# Side-chain replacements in a minibinder against TsaE

The target is the tRNA threonylcarbamoyladenosine biosynthesis protein TsaE from Candidatus Cloacimonadota.

Target sequence: MTLTFELDSLEDTAAFARKLQPLLKRGDVICLSGDLGSGKTTFVQALGQALGIQEDIDSPSFVMLKEYHSGRLPLYHLDLYRIREPHELMDLGLFDIIENGVTAIEWPQIAEQLFPYQTLSLHFEYDGESRKLKVQGEEEYLVILKEYIQNKEI

Starting binder sequence: MKRDEVKEKLQNFVDKHPEYKEAVEKVYDMSQEELNKTIKKIPDPDVRRLFKLLGYAALFFKILEEQ

All structures and binding effects described here are predicted by computation, and none is measured experimentally.

## 1. K9M

The first candidate carries K9M, in helix 1 of the binder, and scores below the starting design. The lysine forms a salt bridge with target E99. Methionine is similarly long but uncharged, and the candidate cannot be placed reliably on the target, which suggests that the charge matters. K9 stays.

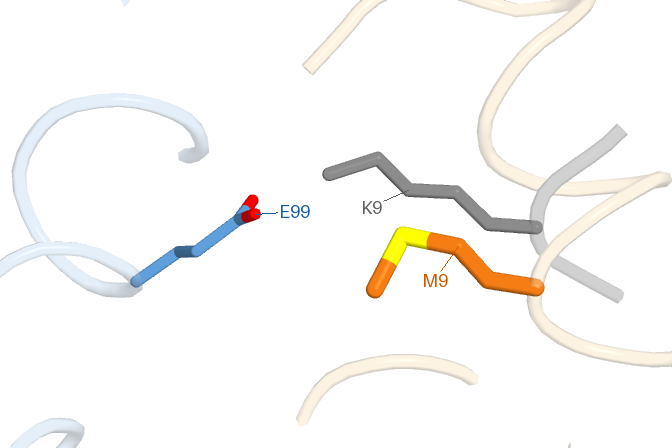
K9M beside target E99, with the old side chain in gray, the new one in orange and the target in blue. Each close-up shows one of several predicted models, with close polar atoms joined by dashes; the description keeps to bonds found in a majority of the models.

## 2. D15E, Q32V and A58M

Combining D15E in helix 1, Q32V in helix 3 and A58M in helix 4 improves predicted binding. Valine rests against target P116, as glutamine does, and may suit the nonpolar proline ring better. Binder positions 15 and 58 make no lasting target contact before or after, while binder L64 gains one with target M90. No single replacement can take the credit, and all three are carried forward.

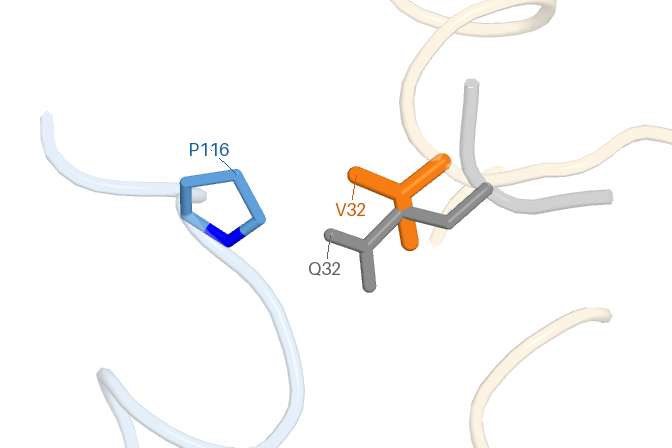
Q32V with target P116.

## 3. K9Y

With K9Y, the candidate scores far below the best design so far and is dropped. Tyrosine cannot reproduce the salt bridge to target E99, and no dependable binding mode emerges. Both a flexible and an aromatic neutral side chain thus fall short of lysine, consistent with a need for positive charge.

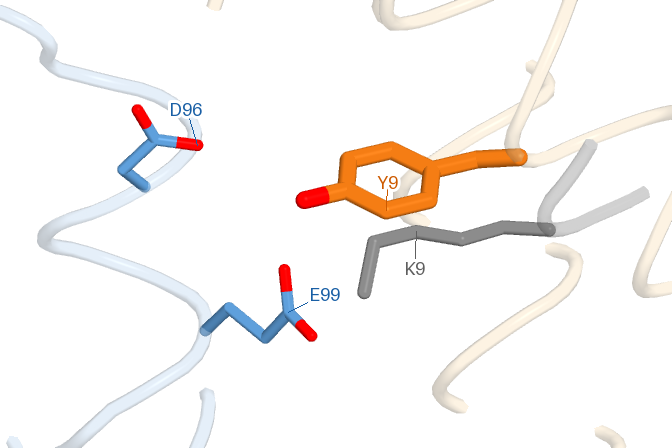
K9Y with target D96 and E99.

## 4. M1R, N36I and L53Y

M1R at the N-terminus, N36I in helix 3 and L53Y in helix 4 together reduce predicted binding sharply. Beforehand, binder M1 lies against target F95 and E99 and makes a backbone hydrogen bond to D96. Binder N36 only grazes target P116, while binder L53 sits against target F95, I98 and E99. Tyrosine may crowd this patch, or arginine may suit it less than methionine, but the candidate's placement is too uncertain to tell. None is kept.

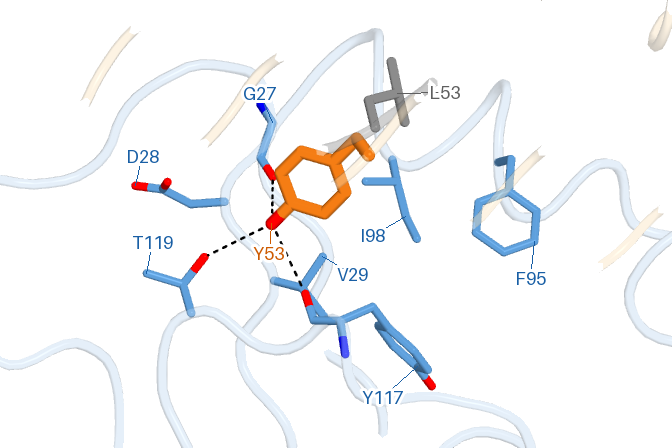
L53Y among target residues including D28, F95, I98 and Y117.

## 5. K9I, L53I and A57F

A candidate joining K9I to the helix 4 replacements L53I and A57F scores far below the best design so far and is discarded. It lacks the lysine that pairs with target E99 and has no well-defined bound position. The lost charge may suffice to explain this, although isoleucine also branches closer to the backbone than leucine, and phenylalanine may not fit where binder A57 meets target F95.

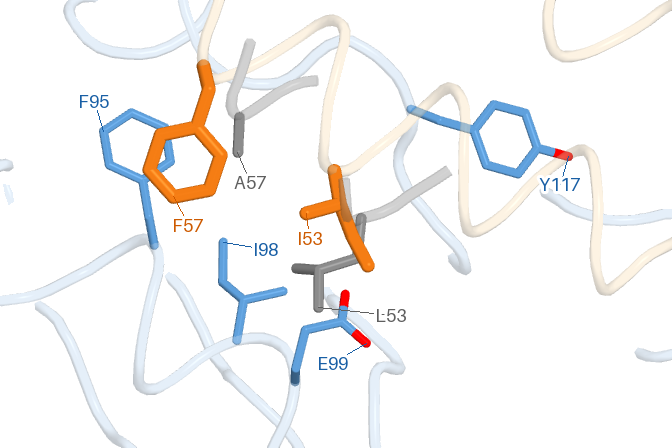
L53I and A57F with target F95, I98, E99 and Y117.

## 6. R48L, K52D and Y56F

Predicted binding is greatly reduced by R48L, K52D and Y56F, all in helix 4. In the best design so far, binder R48 and K52 form salt bridges with target E140 and E138, respectively. The lysine also hydrogen-bonds to the backbone of target Y117, and binder Y56 contacts target F95, F115, P116 and Y117. The new contacts cannot be established, but removing two positive charges and adding a negative one near these glutamates is a plausible cause. The set is dropped.

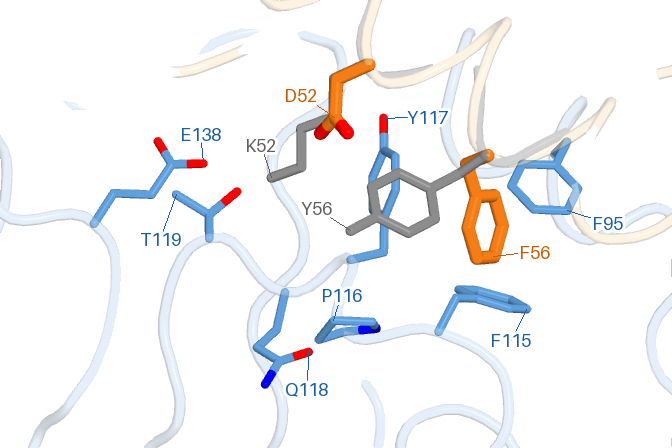
Y56F and K52D, laid onto the earlier design's pose, with target residues including F115, P116, Y117 and E138.

## 7. I63F

I63F, near the end of helix 4, scores above the best design so far and is carried forward. Isoleucine touches only target L114, whereas phenylalanine keeps that contact and also reaches target P86. The larger ring probably helps by covering more nonpolar surface.

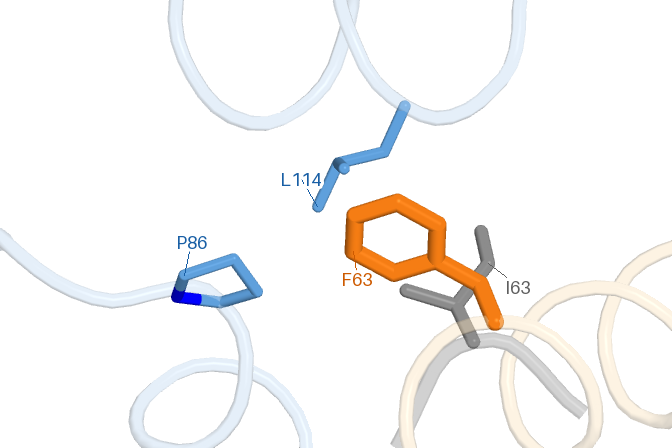
I63F with target P86 and L114.

## 8. F60V, F63W and L64F

The helix 4 replacements F60V, F63W and L64F strongly reduce predicted binding and are not retained. Binder F60 occupies a hydrophobic site formed by target P86, L89, M90, F95, L114 and F115. Nearby, binder F63 meets target P86 and L114, and binder L64 meets target P86 and H87. Valine may underfill the site while its enlarged neighbours crowd the rim, although no trustworthy complex is obtained to confirm either effect.

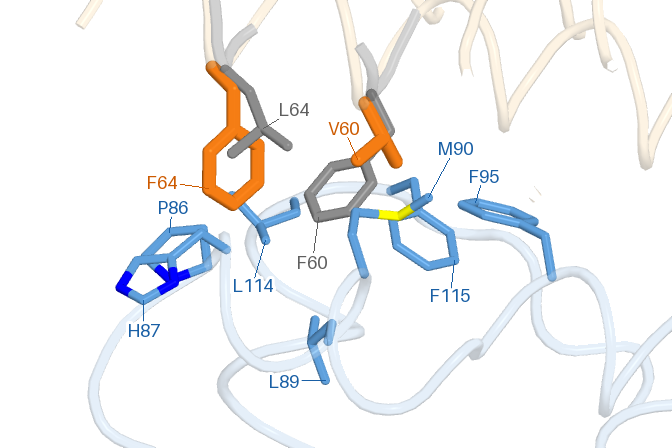
F60V and L64F, superimposed on the earlier design's pose, with target residues including P86, H87, M90 and F95.

## 9. L53F, A57N and F61M

With L53F, A57N and F61M in helix 4, the candidate scores far below the best design so far, which stands. The original contacts are largely nonpolar: binder L53 with target F95, I98, E99 and Y117, binder A57 with target F95, and binder F61 with target M90. The new arrangement is unresolved. Extra bulk at position 53 or a polar amide against target F95 could be responsible, but the effects cannot be separated.

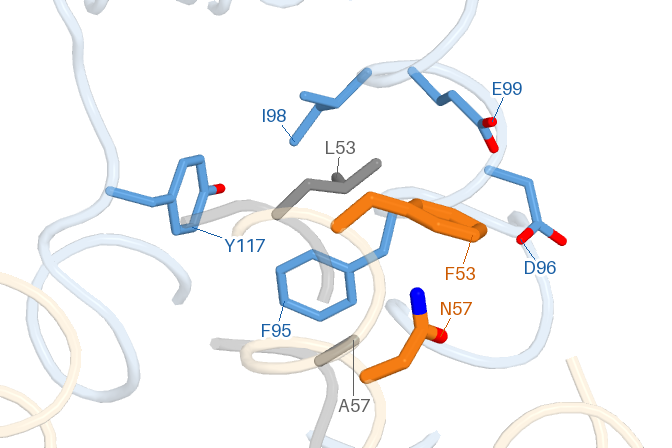
L53F and A57N with target F95, D96, I98, E99 and Y117.

## 10. K21A

K21A, in helix 2, leaves predicted binding essentially unchanged and is not adopted. Neither residue makes a persistent target contact, which probably explains why this lysine is dispensable while binder K9 is sensitive.

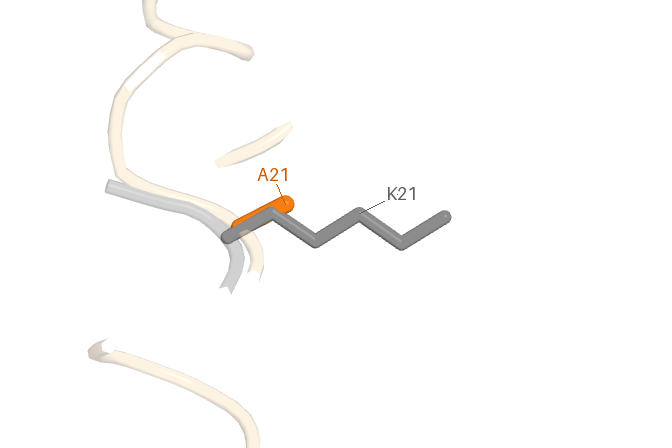
K21A, with no target residue close enough to draw.

## 11. Y56E

Y56E, in helix 4, scores far below the best design so far. Tyrosine lies against target F115, P116 and Y117, whereas glutamate retains only the Y117 contact. Binder M1 also loses its packing against target D96. A carboxylate appears to be a poor substitute for a ring on this aromatic and proline surface, and Y56 stays.

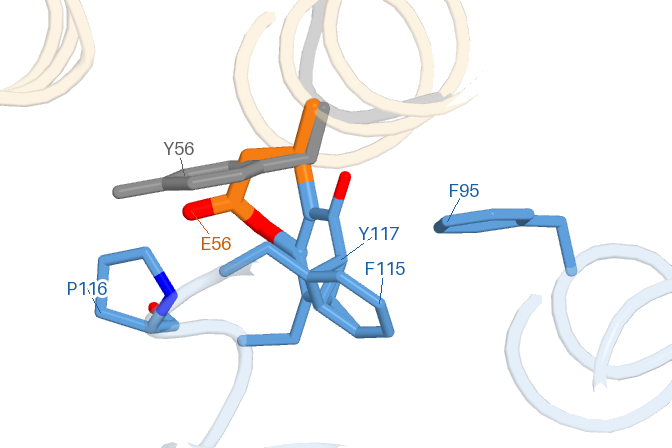
Y56E with target F95, F115, P116 and Y117.

## 12. F60W

Predicted binding is reduced by F60W in helix 4. Tryptophan preserves the contacts with target M90, F95, L114 and F115 but loses those with P86 and L89. The site seems to reward shape over sheer size, and phenylalanine is retained.

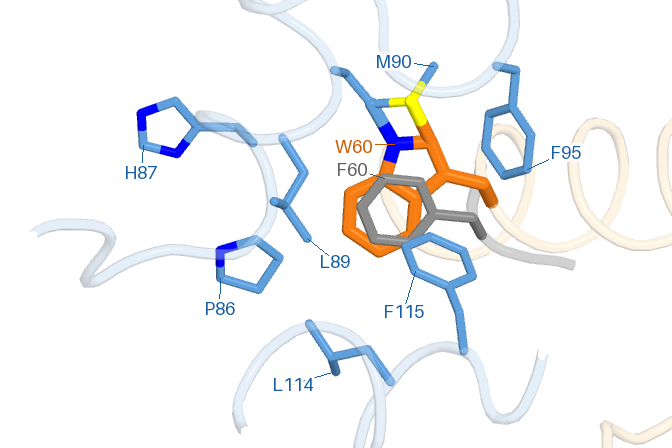
F60W with target residues including P86, L89, M90 and F95.

## 13. F61N

F61N, also in helix 4, improves predicted binding and is kept. Phenylalanine leans on target M90, which asparagine merely brushes, while binder R49 gains a contact with target G27. The helix may settle differently without the ring, but the contacts do not clearly explain the gain.

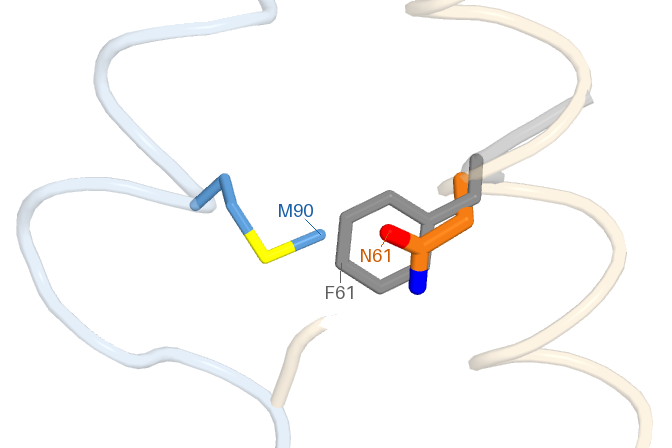
F61N with target M90.

## 14. Q11E

The candidate with Q11E, in helix 1, scores about level with the best design so far. Neither side chain engages the target consistently, so the added charge appears to matter little. Q11 remains.

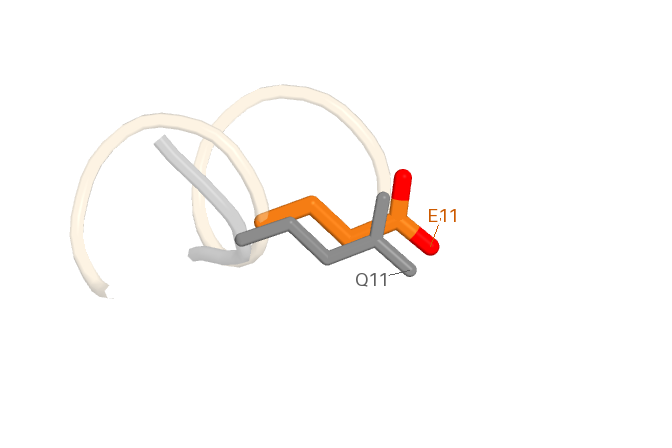
Q11E, with no target residue near enough to show.

## 15. S31T, V32I and L50R

Together, S31T in the loop before helix 3, V32I in that helix and L50R in helix 4 improve predicted binding. Position 31 makes no steady target contact either way, and isoleucine maintains the contact with target P116. Leucine at position 50 has no regular target partner, but arginine forms a salt bridge with target E99. Meanwhile, binder R49 and L53 lose contact with target G27 and F95, respectively. The new charge pair is a plausible contributor, though it is not tested alone. All three replacements are carried forward.

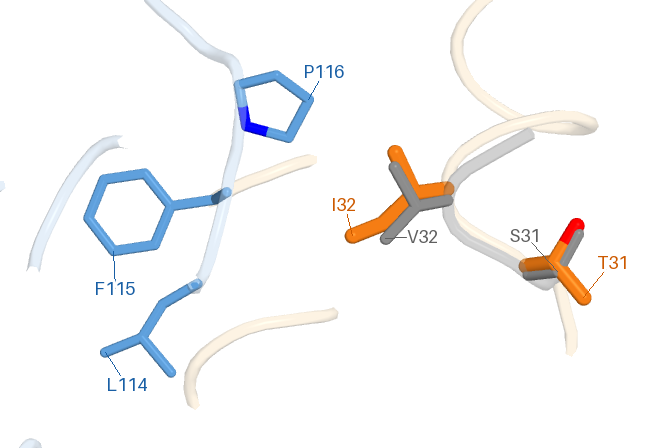
V32I and S31T with target L114, F115 and P116.

## 16. Y56F

With Y56F alone, predicted binding is about unchanged, and tyrosine stays. Phenylalanine keeps the contacts with target F95, F115 and Y117 but not P116, suggesting that the ring matters more than its hydroxyl. This also points to R48L, K52D or both as the likelier cause of the loss in candidate 6, although the surrounding sequence now differs.

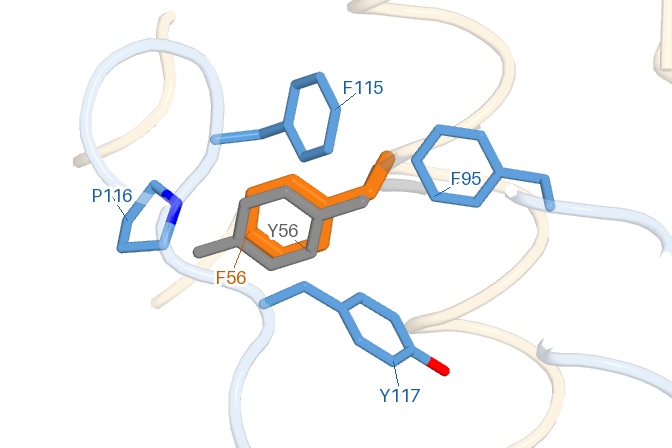
Y56F with target F95, F115, P116 and Y117.

## The resulting design and the target's preferences

Candidate 15 is the best overall and scores far above the starting design, with a confidently predicted interface. It differs from the start by D15E, S31T, Q32I, L50R, A58M, F61N and I63F.

Final binder sequence: MKRDEVKEKLQNFVEKHPEYKEAVEKVYDMTIEELNKTIKKIPDPDVRRRFKLLGYAMLFNKFLEEQ

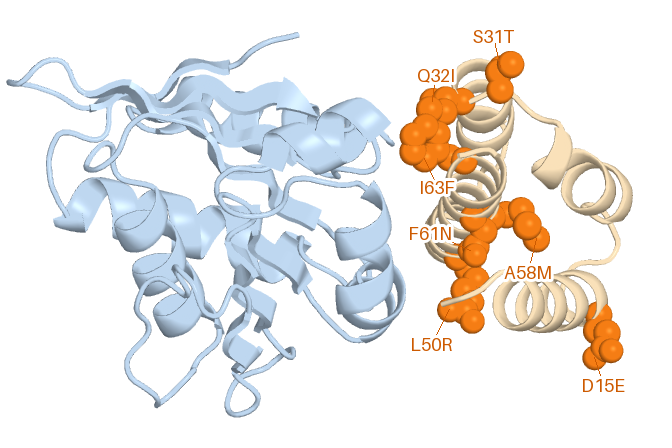
The final complex, with the target in pale blue, the binder in pale orange and side chains that differ from the start as orange spheres.

The predictions favor a binder whose helix 4 presents a closely fitted nonpolar face to the target surface around F95 and F115. They prefer phenylalanine at binder positions 60 and 63, and tyrosine or phenylalanine at 56. Binder L53, A57 and L64 complete this face, supported by M1 and an aliphatic residue at 32, although these positions are varied only in combination. At position 61, asparagine is preferred to phenylalanine.

Around this core, the predictions favor positive side chains facing target carboxylates: binder K9 and R50 with target E99, binder R48 with target E140, and binder K52 with target E138. Binder R49 likewise pairs with target D28 but is never varied, and only K9 is tested in isolation. The predictions disfavor a neutral residue at binder position 9, glutamate at 56 and tryptophan at 60. With less certainty, they also disfavor shrinking position 60, enlarging 53 or 57, and removing the positive charges at 48 and 52.